A nanobody against a PIN domain-containing protein from Oxalobacteraceae

The surface covered by this nanobody was a patch of helices and adjoining loops on a PIN domain-containing protein from Oxalobacteraceae. Hydrophobic side chains lay there alongside both acidic and basic ones.

The target sequence was: MSLVLFDSNILIDNLEGHAAAVIEIMHYRDAMISSITWVEIACKMDHAGVQRFKKFLADASIQVVHPDDDIMERAALIRGRSLKTPPKLPLLDCIIRATAEVHRRVVITRNPADFGGEGPMVRVPYEIVNGLAINIRPPAP

The starting nanobody was: QLQLVESGGGLVQAGGSMRLSCAASRNIEFFTMGWHRQAPGKQRELVAKISFDSTYYADSVKGRFTISRDNTKNTVYLQMNSLKVEDTAVYYCAASSIYGDGIYWGQGTQVTVSS

Computed backbone of the complex, before any changes:
Amino acid sequence: MSLVLFDSNILIDNLEGHAAAVIEIMHYRDAMISSITWVEIACKMDHAGVQRFKKFLADASIQVVHPDDDIMERAALIRGRSLKTPPKLPLLDCIIRATAEVHRRVVITRNPADFGGEGPMVRVPYEIVNGLAINIRPPAP
Amino acid sequence: QLQLVESGGGLVQAGGSMRLSCAASRNIEFFTMGWHRQAPGKQRELVAKISFDSTYYADSVKGRFTISRDNTKNTVYLQMNSLKVEDTAVYYCAASSIYGDGIYWGQGTQVTVSS
């Protein structure tokens, strides 16, 4: 079982009741999200919504990881490389990507371009087209 | 493809009450849910909406209509009291994710208020 970091779109899909997201999230243990991702999701909620989101993260055993010195140094390297070679990565995305790299996590996302493209460390579990989950790829054991 | 199915419409006398229901096919907790209506020859108009505990009502229905939801049943309600002939319309359930731009619509249910 891979150790993973979830991108915001996977968590949002779960909050919106997409079964494919529920299945993907429940497959992993000790998953992570960046605190940047936490803010992105929570900023649209009222107080009661934030409390339910915190409970969901606790129940799913999803850790919120804050940037430390190692993460920020890695983010600077990622950002610096992107400034030399298009496309340039937004700074917040560099911090999220650095969090996954420092913690050796497979990123689970619907948008692999944000993480340097699909590969061994970037998994695309499904797509959403017109509100429907398609091209569902079961997680590896 | 969030599916929305309205029920509860029909014929009612002026001054009467009616409750509309909208059953959703998925969790609606993180959606803005709403009711719109379209009278013959008129444009569709927003009647009420609810996001978490925040509600909005059109001036024409304020004090007479109440929107509510039961997230455990994935259902949104519109309680309509003190109905007027002017409330006659097809009523549509609508849903929009707080994270998205699109609107999902139900098929509509006819409400006819007779004098």

All structures and binding outcomes here were computed, not measured. Numbering runs sequentially along each chain and follows no antibody scheme.

At the start, the binder's CDR1 loop met target L15 through H18, M45 and R52. CDR2 lay against target M45 and D46, and CDR3 reached target I12, E16, I41 and K44. Each mutant was made from the best design so far and compared with it.

Mutant 1. The replacement S97→R changed a CDR3 serine that hydrogen-bonded to target E16. It was computed to be favorable and was carried forward. The arginine formed a salt bridge with the same glutamate, and this pairing of charges probably outweighed the lost packing of binder R26 against target H18.

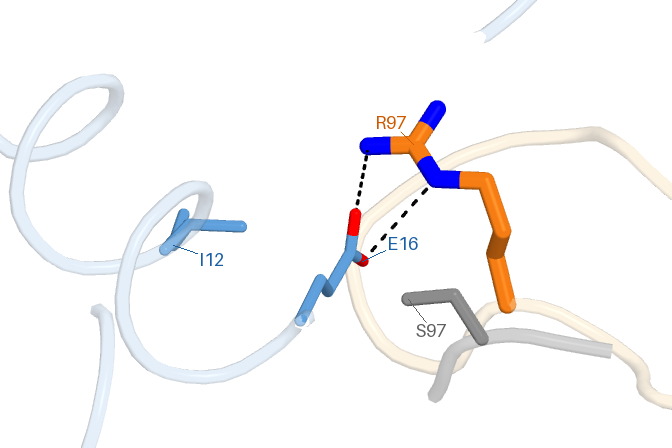
S97→R is shown beside target I12 and E16, with the old side chain in gray, the new one in orange and target residues in blue. In every panel, a dashed line is a polar contact in that particular model; the text goes by what most predictions agree on, which may be fewer bonds.

Mutant 2. Next door, I98→R replaced an isoleucine that rested against target K44 and made a backbone hydrogen bond to it. The result was a large predicted loss, and isoleucine stayed. The binder could no longer be placed reliably, plausibly because a positive charge now faced a lysine.

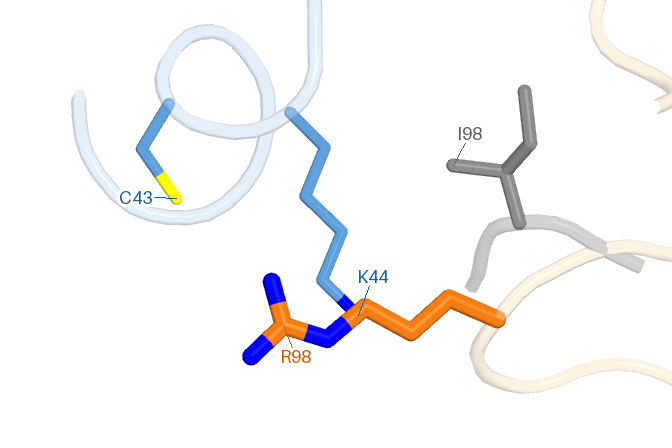
I98→R is overlaid on the earlier design's pose, near target C43 and K44.

Mutant 3. Y99→W exchanged a CDR3 tyrosine that touched target I12, I41 and K44 and hydrogen-bonded to the I41 backbone. This gave a predicted gain and was kept. Tryptophan preserved those contacts and added target L15 and M45, suggesting that its larger ring filled the hydrophobic patch better. Binder F30 and F52 also gained contact with target R52, while binder D53 and I98 each lost a backbone hydrogen bond.

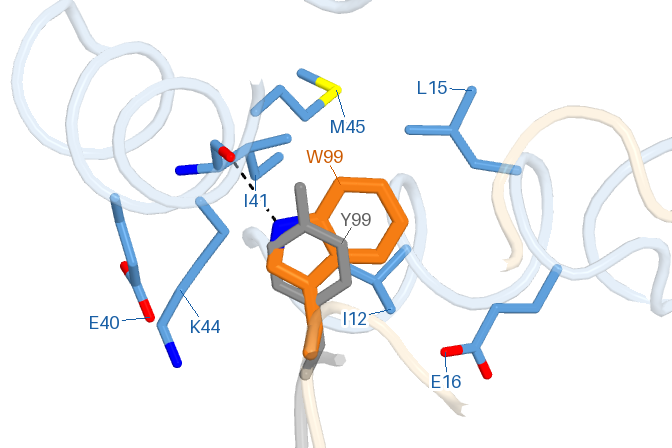
Y99→W is shown among target I12, L15, I41, K44 and M45.

Mutant 4. R26→Y + F30→D altered CDR1, where R26 touched target G17 and hydrogen-bonded to the backbone of target E16, and F30 lay against target L15, M45 and R52. The pair was computed to be strongly unfavorable and was dropped. No dependable arrangement of the complex emerged. Burying an aspartate among hydrophobic side chains was a likely cost, but neither replacement was tested alone.

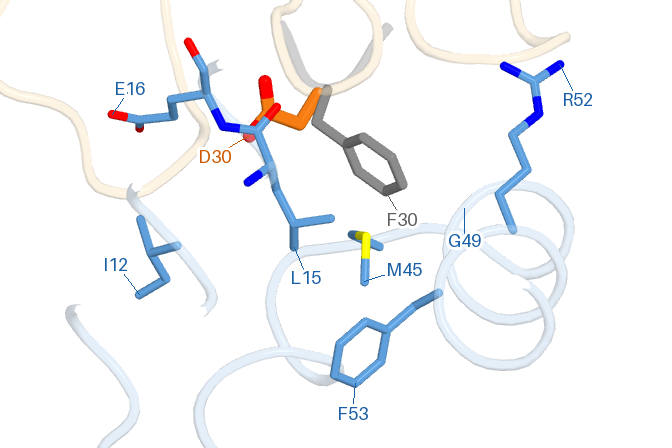
F30→D is overlaid on the earlier pose, with target L15, M45 and R52 among its neighbors.

Mutant 5. With W99→R, arginine replaced the ring that spanned target I12, L15, I41, K44 and M45. A large predicted loss followed, so tryptophan remained. The binder's position became uncertain, presumably because a flexible, charged chain was a poor substitute for a broad aromatic face on this mostly nonpolar patch.

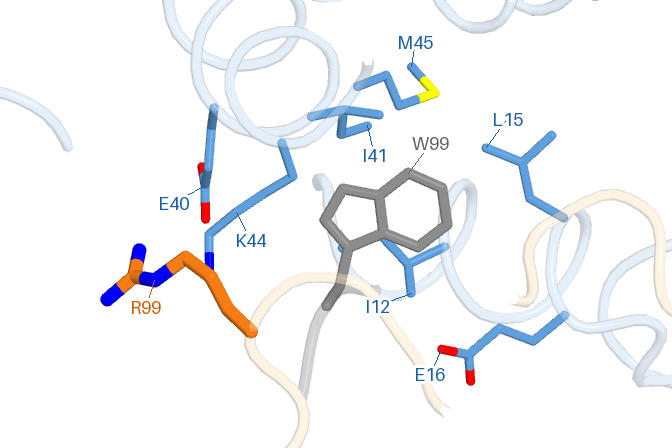
W99→R is superimposed on the earlier pose, among target I12, L15, I41, K44 and M45.

Mutant 6. I98→P put proline where the CDR3 isoleucine leaned on target K44. It was computed to be highly unfavorable and was set aside. Proline only grazed the lysine, and binder E29 lost its packing against target R52, although binder W99 gained contact with target E16. Reduced packing and proline's restricted backbone may both have mattered.

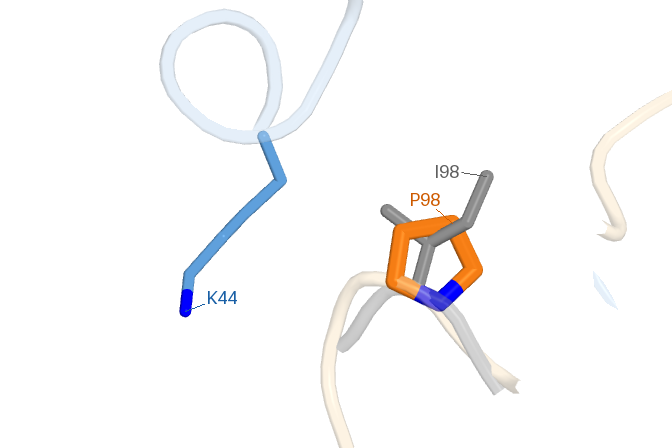
I98→P is shown next to target K44.

Mutant 7. I98→D exchanged the same isoleucine, still against target K44, for an acid. The predicted loss was large, and the replacement was discarded. The model found no trustworthy placement, even with a charge opposite to the lysine's. Taken with arginine and proline, this suggested that the position depended on nonpolar packing against the lysine's hydrocarbon stem.

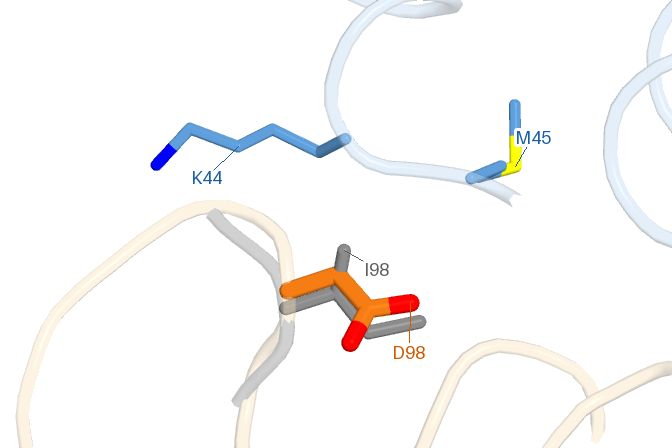
I98→D is overlaid on the earlier pose, near target K44 and M45.

Mutant 8. R97→N replaced the CDR3 arginine that lay along target E16 and formed a salt bridge with it. This was computed to be very unfavorable, and arginine was retained. Asparagine still touched the glutamate and hydrogen-bonded to it, while binder I98 and W99 gained contacts with target M45 and E16, respectively. These apparently could not make up for the missing charge pair.

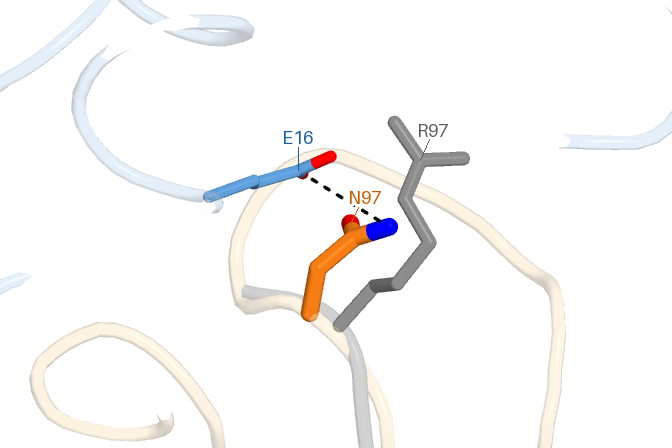
R97→N is shown beside target E16.

Mutant 9. In CDR2, S51→N changed a serine that only brushed target D46. Predicted binding was essentially unchanged, and serine stayed. Asparagine made equally marginal contact, so there was probably little to gain or lose by this exchange.

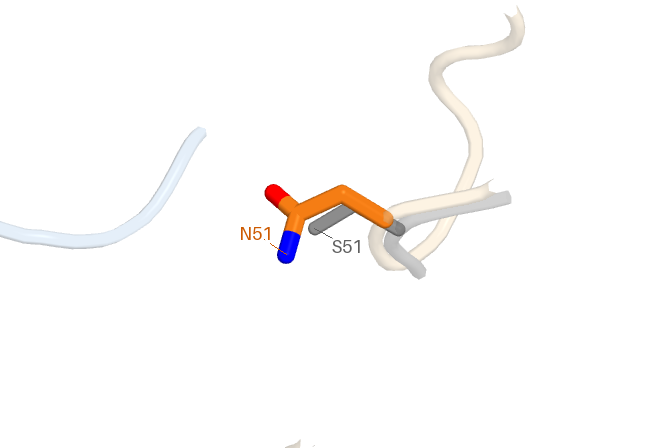
S51→N is shown with no target residue close enough to be drawn.

Mutant 10. Further along CDR2, S54→F replaced a serine that hydrogen-bonded to target D46. It brought a predicted loss and was not kept. Phenylalanine, whose side chain cannot make that bond, scarcely reached the aspartate. Binder D53 gained contacts with target D46 but brought like charges together, and binder F30 and F52 lost their packing against target R52. Both the missing bond and this rearrangement may have contributed.

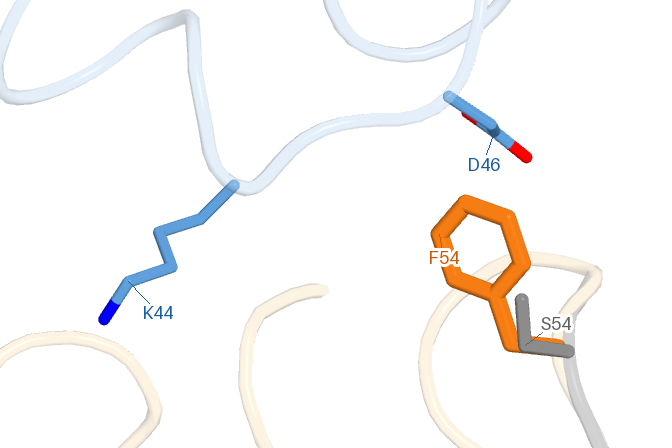
S54→F is shown near target K44 and D46, with the old binder laid onto the new pose.

Mutant 11. E29→Y changed a CDR1 glutamate that met target R52 through packing and a salt bridge. The mutant was computed to be unfavorable, so glutamate remained. Tyrosine kept the packing without the charge pair. Binder D53 also lost its salt bridge to target R52, and binder S54 its hydrogen bond to target D46, pointing to a weakened polar network as the likely cause.

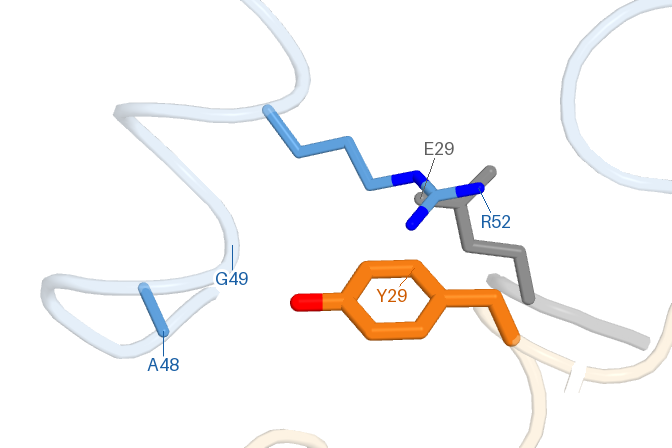
E29→Y is shown with target A48, G49 and R52.

Mutant 12. N27→R + G102→D changed a CDR1 asparagine that hardly reached target E16 and a CDR3 glycine with no consistent target contact. Together they yielded a predicted gain, and both were carried forward. Binder R27 settled against target G17 and binder W99 picked up target E16, while binder D102 made no lasting contact. The new packing may have helped, as might an indirect effect on CDR3, but the credit could not be divided.

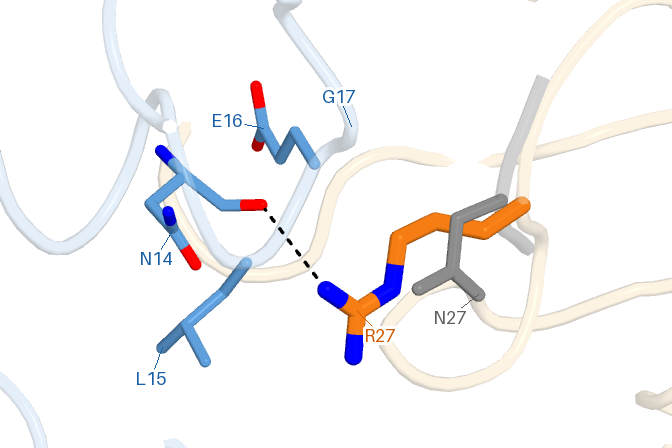
N27→R is shown beside target N14, L15, E16 and G17.

Mutant 13. I98→R was tried on this updated design, where isoleucine still contacted target K44. It was again computed to be strongly unfavorable and was dropped. As before, no reliable complex emerged, consistent with lost nonpolar packing and repulsion from the lysine.

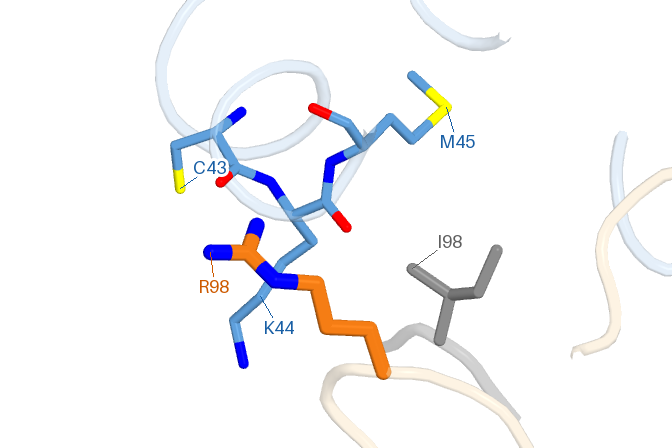
I98→R is superimposed on the earlier pose, near target C43, K44 and M45.

Mutant 14. R97→S restored the original serine in place of the arginine paired with target E16. The outcome was a predicted loss, and arginine stayed. A hydrogen bond replaced the salt bridge, and binder F30 and D53 lost contacts with target R52. This supported the value of the charge pair, though the contacts did not explain why asparagine had cost more than serine.

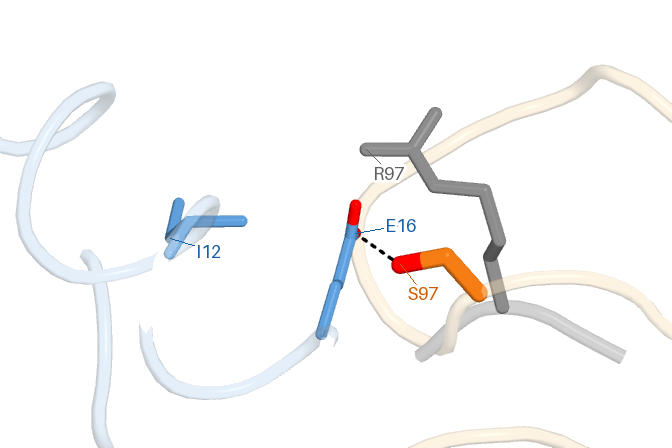
R97→S is shown beside target I12 and E16.

Mutant 15. Y56→D + I98→R replaced a CDR2 tyrosine without persistent target contact and the isoleucine lying against target K44. The combination produced a large predicted loss and was discarded. The binder again lacked a dependable placement. Since I98→R alone had done the same, it was probably sufficient here, leaving the effect of Y56→D unknown.

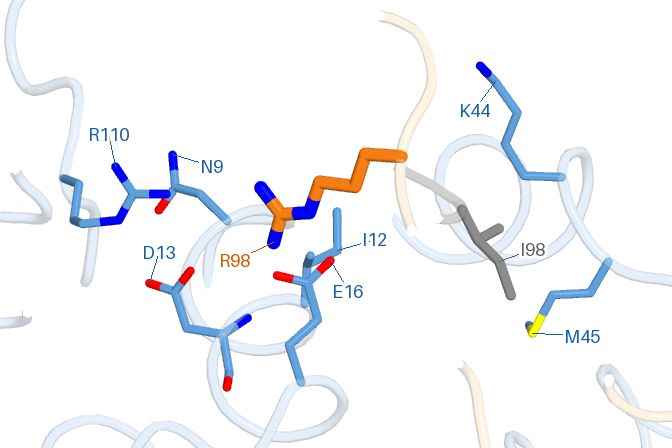
I98→R is overlaid on the earlier pose, with target residues including I12, E16, K44 and M45.

The best design overall was mutant 12, which carried N27→R + S97→R + Y99→W + G102→D. Its binding was computed to be far more favorable than that of the starting nanobody, and its interface was modelled with confidence.

Its sequence was: QLQLVESGGGLVQAGGSMRLSCAASRRIEFFTMGWHRQAPGKQRELVAKISFDSTYYADSVKGRFTISRDNTKNTVYLQMNSLKVEDTAVYYCAASRIWGDDIYWGQGTQVTVSS

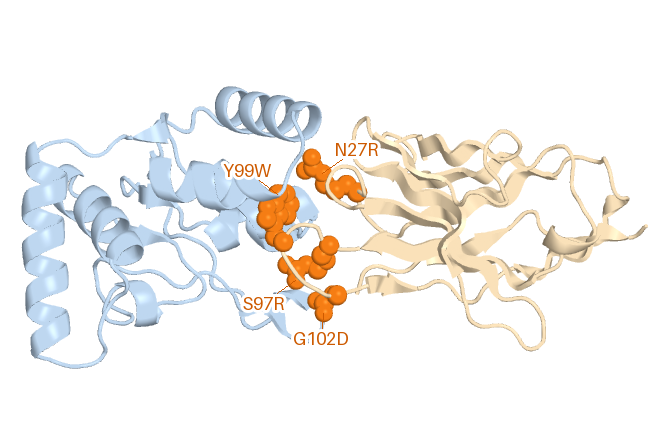
The whole final complex is shown with the target in pale blue, the binder in pale orange and the side chains that differ from the start as orange spheres.

So what did this target want from a binder? The predictions favored three neighboring CDR3 side chains with distinct jobs: a positive arginine at 97 for target E16, a nonpolar isoleucine at 98 against target K44, and a large aromatic at 99, preferably tryptophan, over target I12, L15, I41 and M45. Around them, they favored an acid at binder position 29 for target R52 and a small hydrogen-bond donor at 54 for target D46. Binder F30 and F52 supplied further packing in the models, though neither was tested alone, and R27 and D102 were favored as a pair.

The predictions argued against charge or proline at binder position 98, arginine at 99, short neutral side chains at 97, and R26→Y + F30→D together. Aromatic bulk was favored on the hydrophobic patch, but disfavored at binder positions 29 and 54, where it displaced a salt bridge or a hydrogen bond.